# Fitting a nanobody to alanyl-tRNA synthetase

A surface that mixes hydrophobic side chains, charges and exposed backbone poses a chemical problem: a binder must cover the greasy groups without leaving the polar ones short of partners. Here the surface belongs to alanyl-tRNA synthetase from Gemmataceae, and the binder is a nanobody.

Target sequence, possibly a single domain: MRALIATLALVTGQFGFAEQPAKKDLPKPLPDNVIKAWKDAGATVGWMKVEASGVLSFVEKPEAGAIPAFRFLKWKDGVVGKLPAPEASFGLDLAKTEVTDAGLKELANLKNLASLALCETKVTDAAVEALQKVLPKCFIFHC

Starting nanobody: QVQLQESGGGLVQAGGSLRLSCAASGNISSFFEMGWYRQAPGKEREFVAAIYSGGITKYADSVKGRFTISRDNAKNTVYLQMNSLKPEDTAVYYCASDYDDYWGQGTQVTVSS

The two are predicted to dock like this:
């Protein structure tokens, strides 16, 4: 009986000593039709969070404190402006793309855009400030 | 479903201070963002302050240096300390999480001159 007691204690140790996030604590994905449209346009689907340093991170699996997000490796004018705008908070990672100030204007109608990564792009501080006024609650990381 | 409840509003003289609280029914450390928004009569709702999952804060230009957002994860509560209040800060203040996925009912702040 007693090896079973020790085995049972080990099996339940995770339950008694460390709690994993409940499934309801993880962010929900965007609707499938929105995800499909953005993927068909070339986006990678993932999750975005603001790190303690202020850096935006893009990860493949949902984490507590993250939101659903899209990453483009290449920017093409006129693509994002035609996509269905998500109706829940989402992130967009455009780091290391050729997006310019003109391209940022395509983002102005994405009213639920909550985080935007723009490091290593051709956008100017002036364009980021202009976008920030249109999307005042968006966390924009530009370096 | 997450529920948010604001409190701490009221009537205050210009130059005074108020502290707003937002109690959440869920674990606030799991949210991407929690924030405060306000709506004055006849105006659009506007962003005031946010705190993100990593602890980074962000403020509207109109409140920088006067307002401070903070959180207490153990109490599942976010705070807005409002100092040096002006009549233009008069509004209904709303707590929201994960950008605008969840909203509270609002608390009235009135700043008299």
């Amino acid at each position: 009986m007693r090896a079973l007691i020790a085995t049972l204690a080990l099996v339940t140790g995770q339950f008694g000593f460390a709690e994993q996030p409940a499934k309801k604590d993880l962010p929900k994905p965007l609707p499938d039709n929105v995800i499909k449209a953005w993927k068909d346009a070339g986006a990678t689907v993932g999750w975005m969070k603001v790190e303690a340093s202020g850096v935006l991170s893009f990860v493949e699996k949902p984490e507590a404190g993250a939101i659903p997000a899209f990453r483009f490796l290449k920017w093409k004018d006129g693509v994002v402006g035609k996509l269905p705008a998500p109706e829940a908070s989402f992130g967009l990672d455009l780091a290391k793309t050729e997006v310019t100030d003109a391209g940022l204007k395509e983002l102005a109608n994405l009213k639920n855009l909550a985080s935007l990564a723009l490091c290593e792009t051709k956008v100017t501080d002036a364009a980021v400030e202009a976008l920030q006024k249109v999307l005042p609650k968006c966390f924009i990381f530009h370096c | 479903q997450v529920q948010l409840q604001e409190s701490g509003g009221g009537l205050v003289q210009a130059g005074g201070s108020l502290r707003l609280s937002c109690a959440a029914s869920g674990n606030i450390s799991s949210f991407f963002e929690m924030g405060w928004y306000r709506q004055a009569p006849g105006k659009e709702r506007e962003f005031v302050a946010a705190i993100y999952s990593g602890g980074i804060t962000k403020y509207a230009d109109s409140v920088k240096g006067r307002f401070t957002i903070s959180r207490d994860n153990a109490k599942n509560t976010v705070y807005l300390q409002m100092n040096s209040l002006k009549p233009e800060d008069t509004a209904v203040y709303y707590c929201a999480s994960d950008y605008d996925d969840y909203w509270g009912q609002g608390t009235q702040v009135t700043v008299s001159s």

All structures and binding effects here are computed rather than measured. Numbering runs sequentially along each chain, without an antibody scheme. Every mutation is made in the parent, the best nanobody so far.

## Design 1: Phe32 to Tyr, Ile56 to Lys

Phenylalanine 32 to tyrosine alters a CDR1 ring lying against target Lys49, Val50, Ile67, Ala114 and Ser115. Isoleucine 56 to lysine alters a CDR2 contact with target Val50, Ala52, Gly54 and Phe139. The pair is expected to reduce affinity. No reliable pose emerges, perhaps because both mutations add polarity to largely nonpolar contacts.

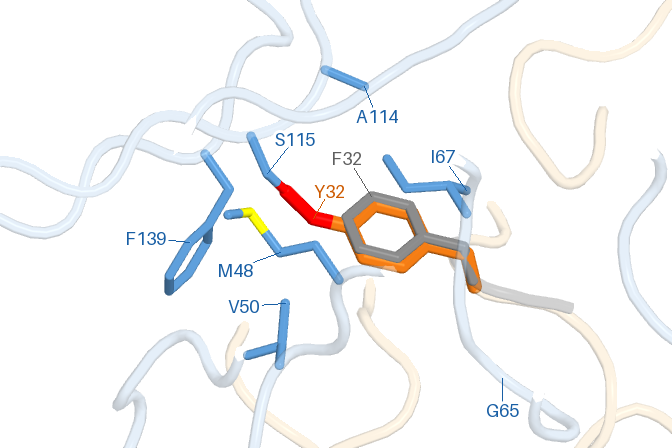
Phenylalanine 32 (old side chain, gray) to tyrosine (new, orange), near target Val50, Ile67 and Ser115 (blue). Dashes in these pictures mark polar contacts in a single prediction; some don't hold up in repeat predictions, and the text doesn't count them.

## Design 2: Glu33 to Arg

Glutamate 33 to arginine reverses the charge of a CDR1 residue with no lasting target contact. This is expected to enhance affinity, and the design becomes the parent. Arg33 lies against target Lys137 and hydrogen-bonds to its backbone, which may outweigh the backbone bonds lost by binder Gly54 and Asp98.

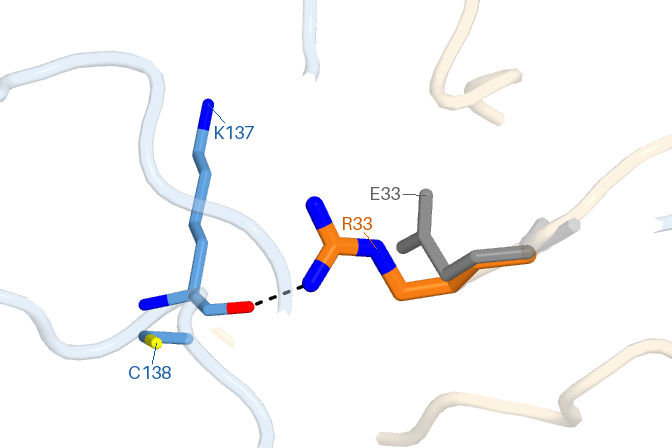
Glutamate 33 to arginine, beside target Lys137 and Cys138.

## Design 3: Ser30 to Asp, Tyr52 to His

Serine 30 to aspartate changes a CDR1 residue that touches target Asp25 and bonds, backbone to backbone, with target Gly65. Tyrosine 52 to histidine changes a CDR2 ring covering target Val50 and Phe139. A large reduction in affinity is expected. The binder cannot be placed reliably; repulsion between aspartates and a smaller ring are both plausible causes.

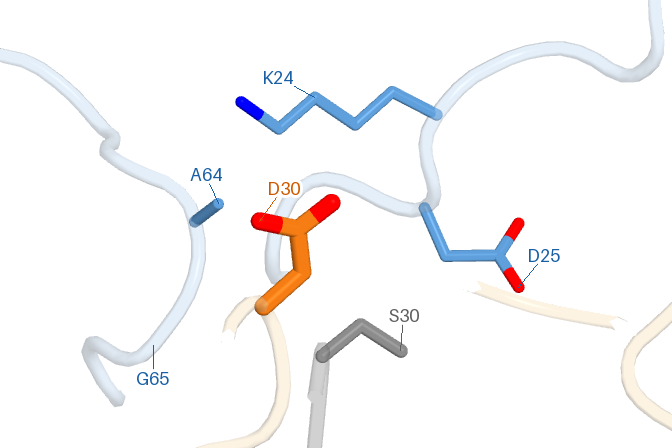
Serine 30 to aspartate, near target Asp25 and Gly65.

## Design 4: Arg33 to Leu, Tyr52 to Arg

Arginine 33 to leucine replaces a partner of target Lys137, and tyrosine 52 to arginine replaces the ring on target Val50 and Phe139. Together they are expected to reduce affinity sharply. The pose is uncertain, but leucine's side chain cannot hydrogen-bond, and arginine probably suits the hydrophobic patch poorly.

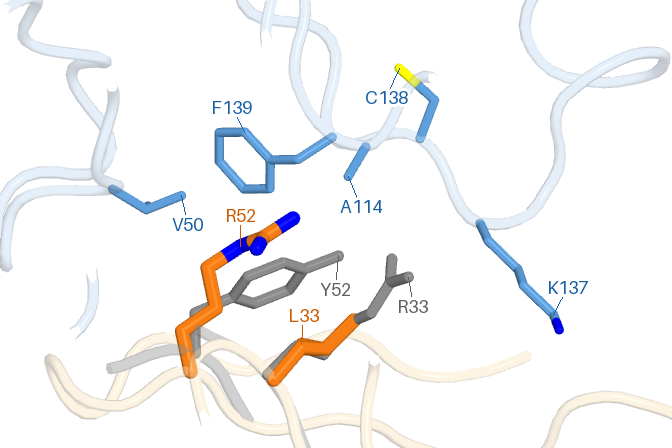
Arginine 33 to leucine and tyrosine 52 to arginine, overlaid on the parent's pose near target Val50, Lys137 and Phe139.

## Design 5: Ser30 to Arg, Tyr52 to Trp

Serine 30 to arginine, beside target Asp25 and Gly65, accompanies tyrosine 52 to tryptophan, over target Val50 and Phe139. The combination is expected to enhance affinity, and both mutations are kept. Their partners stay the same, while binder Ser29 gains a backbone bond to target Gly65. Charge attraction, a broader ring or both may help.

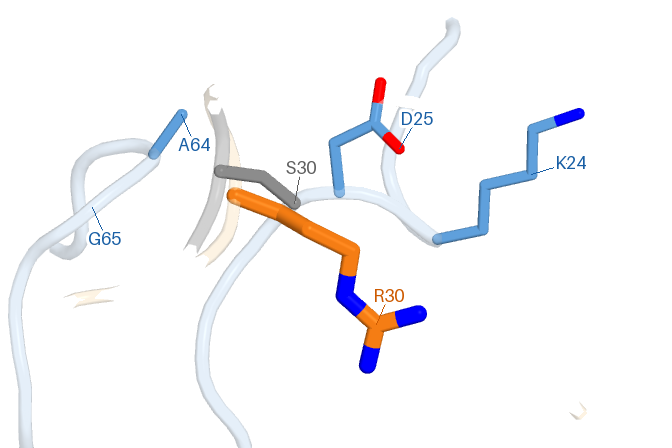
Serine 30 to arginine, near target Asp25 and Gly65.

## Design 6: Trp52 to Gln, Gly54 to Tyr

Tryptophan 52 to glutamine replaces the ring on target Val50 and Phe139. Glycine 54 to tyrosine changes a CDR2 residue whose backbone, in this parent, bonds to that of target Val50. Affinity is expected to fall steeply. No dependable pose results, possibly through lost hydrophobic cover or crowding of the loop.

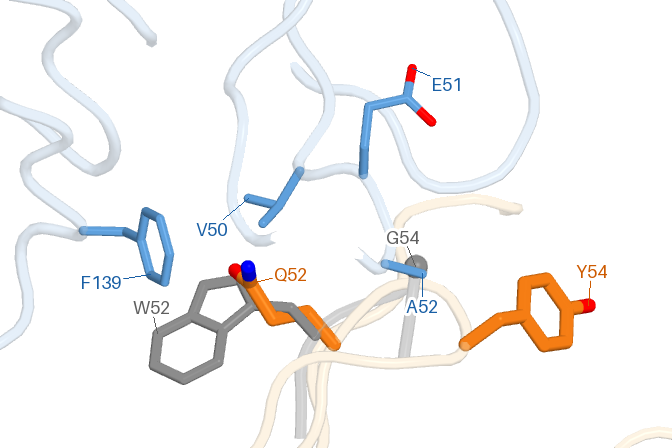
Tryptophan 52 to glutamine and glycine 54 to tyrosine, overlaid on the parent's pose near target Val50 and Phe139.

## Design 7: Ile56 to Val, Tyr99 to Leu

Isoleucine 56 to valine shortens a side chain touching target Val50, Gly54 and Phe139. Tyrosine 99 to leucine replaces a CDR3 ring that meets target Ser89, Ala114 and Lys137 and bonds to the lysine's backbone. The pair is expected to enhance affinity greatly and is carried forward. Val56 retains target Val50 and Phe139, and Leu99 retains target Lys137. Smaller side chains may seat more easily, but the contacts do not explain the gain.

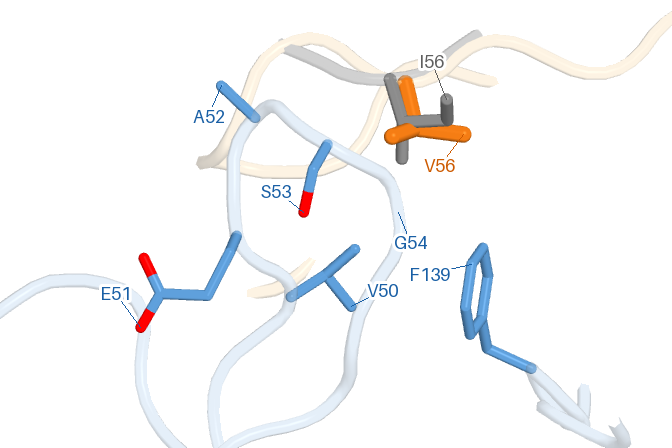
Isoleucine 56 to valine, near target Val50 and Phe139.

## Design 8: Arg30 to Tyr, Phe32 to Met

Arginine 30 to tyrosine changes the neighbor of target Asp25 and Gly65; phenylalanine 32 to methionine changes the ring among target Val50, Ile67 and Ala114. Reduced affinity is expected. Tyr30 shifts to target Pro21 and Ala64, and Met32 reaches only target Lys49 and Ile67, suggesting a looser CDR1.

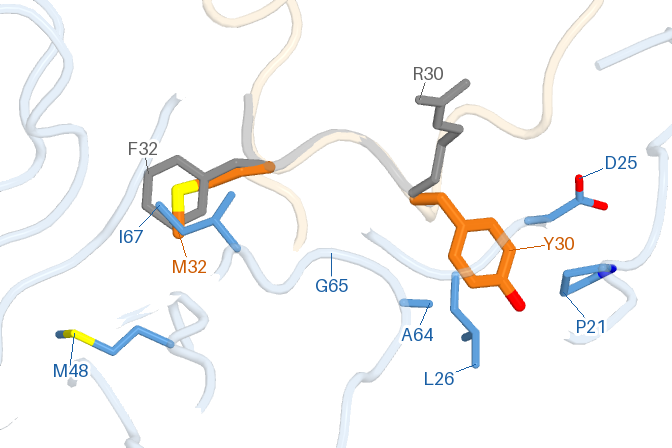
Arginine 30 to tyrosine and phenylalanine 32 to methionine, with the parent overlaid on the new pose near target Pro21, Asp25 and Ile67.

## Design 9: Gly54 to His, Asp98 to Glu

Glycine 54 to histidine sits at the backbone bond with target Val50, and aspartate 98 to glutamate lengthens a CDR3 side chain touching target Lys137. These mutations are expected to reduce affinity strongly. His54 bonds to the backbone of target Val50 and meets target Glu51 and Ala52, while Glu98 only grazes target Ser89. Either could be responsible.

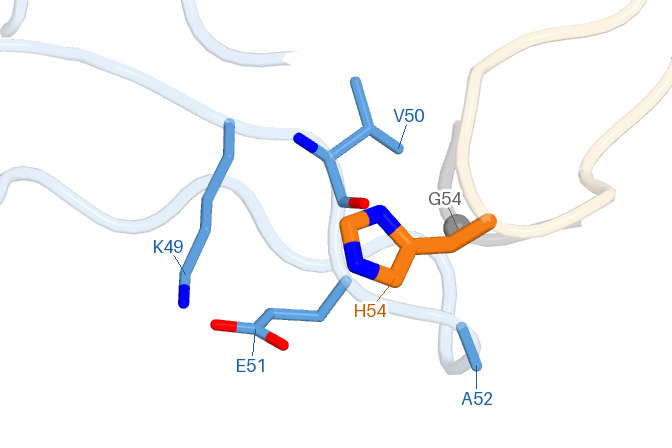
Glycine 54 to histidine, near target Val50, Glu51 and Ala52.

## Design 10: Gly54 to His

Glycine 54 to histidine now comes alone, again where the backbone pairs with target Val50. It too is expected to reduce affinity strongly. His54 rests against target Glu51 and Ala52, but the backbone pairing is gone, and a new salt bridge from binder Asp100 to target Lys137 does not compensate. The turn probably needs glycine's small size or flexibility.

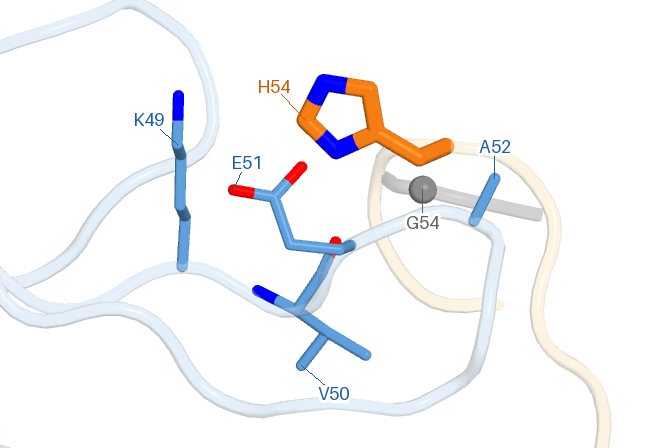
Glycine 54 to histidine, beside target Lys49 through Ala52.

## Design 11: Arg30 to Gln, Val56 to Thr

Arginine 30 to glutamine neutralizes the charge beside target Asp25, and valine 56 to threonine places a hydroxyl by target Val50 and Phe139. Much lower affinity is expected. Gln30 still touches target Asp25 but loses the bond to target Gly65. Thr56 trades contact with target Val50 for hydrogen bonds to nearby target backbone, which may merely replace bonds to water.

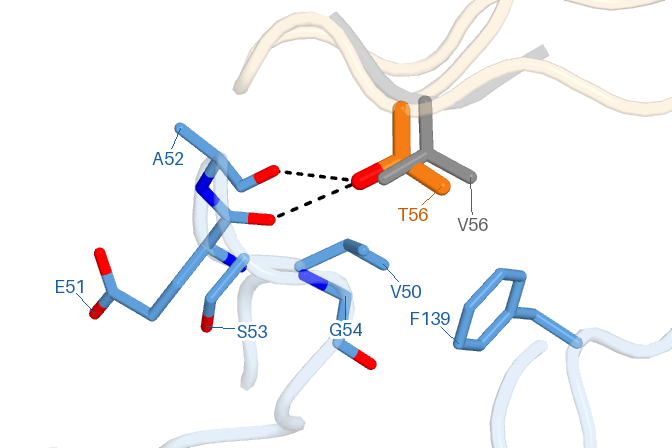
Valine 56 to threonine, near target Val50 through Gly54 and Phe139.

## Design 12: Arg30 to Ser, Trp52 to Tyr

Arginine 30 to serine, by target Asp25, and tryptophan 52 to tyrosine, on target Val50 and Phe139, restore the starting residues. The reversal is expected to reduce affinity greatly. Both positions keep their partners, suggesting, as in design 5, that charge or ring area matters.

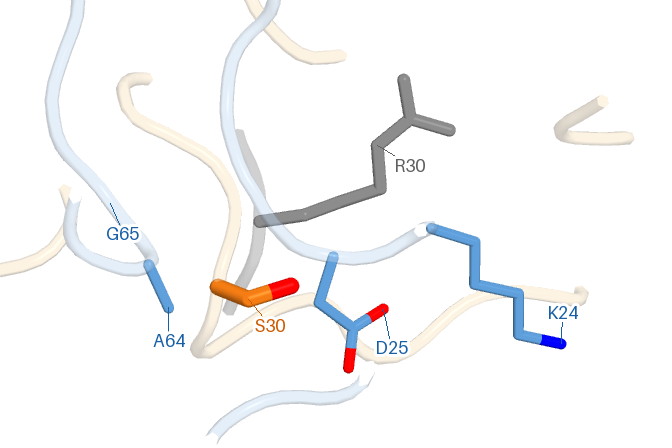
Arginine 30 to serine, near target Asp25 and Gly65.

## Design 13: Val56 to Met, Leu99 to Ser

Valine 56 to methionine lengthens the side chain on target Val50 and Phe139, while leucine 99 to serine shortens one on target Lys137. The expected loss of affinity is large. Met56 additionally reaches target Ala52 and Gly54, whereas Ser99 just brushes target Ser89. Excess bulk at the first position or lost packing at the second could explain it.

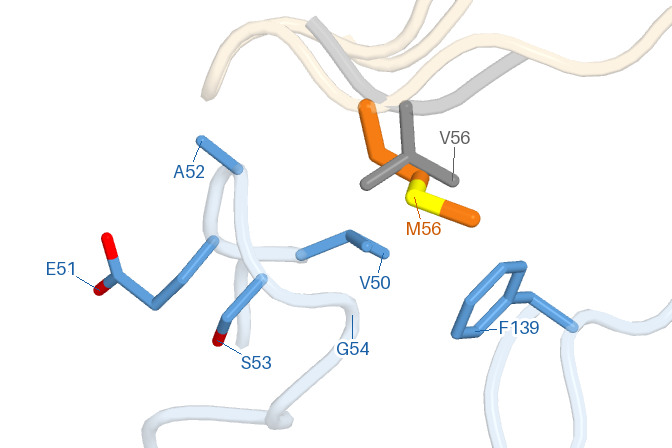
Valine 56 to methionine, near target Val50, Ala52 and Phe139.

## Design 14: Asp98 to Tyr

Aspartate 98 to tyrosine replaces an acid lying against target Lys137. This single mutation is expected to reduce affinity sharply. Tyr98 keeps that contact and adds target Ala114. Losing negative charge near the lysine may be the cost, although glutamate keeps the charge in design 9 without rescuing that pair.

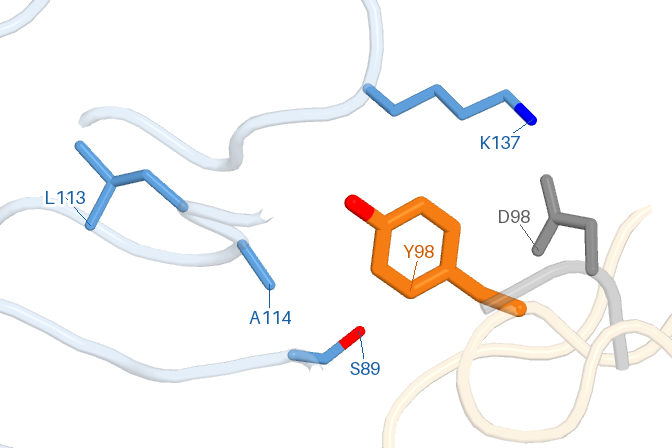
Aspartate 98 to tyrosine, near target Ala114 and Lys137.

## Design 15: Arg30 to Phe, Phe32 to Tyr

Arginine 30 to phenylalanine puts a ring by target Asp25 and Gly65, and phenylalanine 32 to tyrosine adds a hydroxyl near target Ala114 and Ser115. A steep reduction in affinity is expected. Phe30 meets target Asp25 and Ala64 but loses its backbone bond. Tyr32 bonds to target Ser115 yet leaves target Lys49 and Ala114, so CDR1 apparently gives up more than it gains.

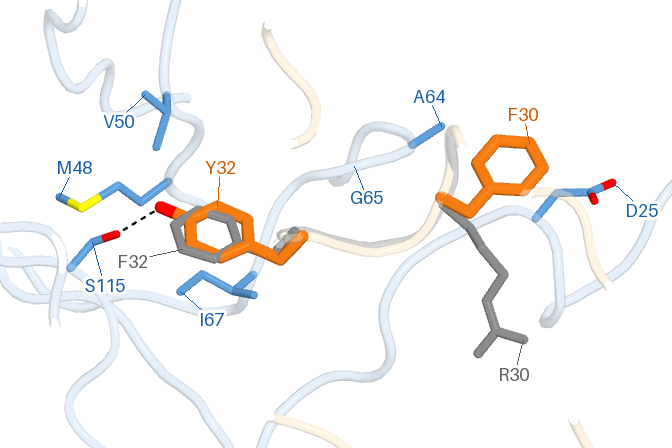
Arginine 30 to phenylalanine and phenylalanine 32 to tyrosine, near target Asp25, Ile67 and Ser115.

## What the target wants from a binder

Design 7 is the best overall, with far higher predicted affinity than the start and a confidently modelled interface. It carries Arg30, Arg33, Trp52, Val56 and Leu99.

Final nanobody: QVQLQESGGGLVQAGGSLRLSCAASGNISRFFRMGWYRQAPGKEREFVAAIWSGGVTKYADSVKGRFTISRDNAKNTVYLQMNSLKPEDTAVYYCASDLDDYWGQGTQVTVSS

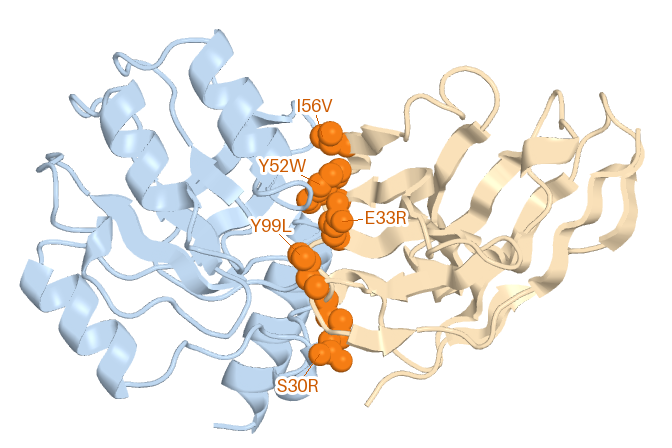
The final complex, with the target pale blue, the binder pale orange and mutated side chains as orange spheres.

In CDR1, the predictions favor Arg30 beside target Asp25, backbone bonds to target Gly65, Phe32 against target Val50 and Ile67, and Arg33 on target Lys137. In CDR2, they favor broad, aromatic Trp52 and compact, nonpolar Val56 over target Val50 and Phe139, with binder Gly54 pairing backbones. In CDR3, they favor acidic Asp98 and aliphatic Leu99 against target Lys137. Only binder positions 33, 54 and 98 are tested alone; the other preferences rest on paired mutations.

The predictions disfavor polar replacements over the hydrophobic patch, bulk at binder position 54, and new contacts bought at the expense of existing backbone bonds or complementary charges.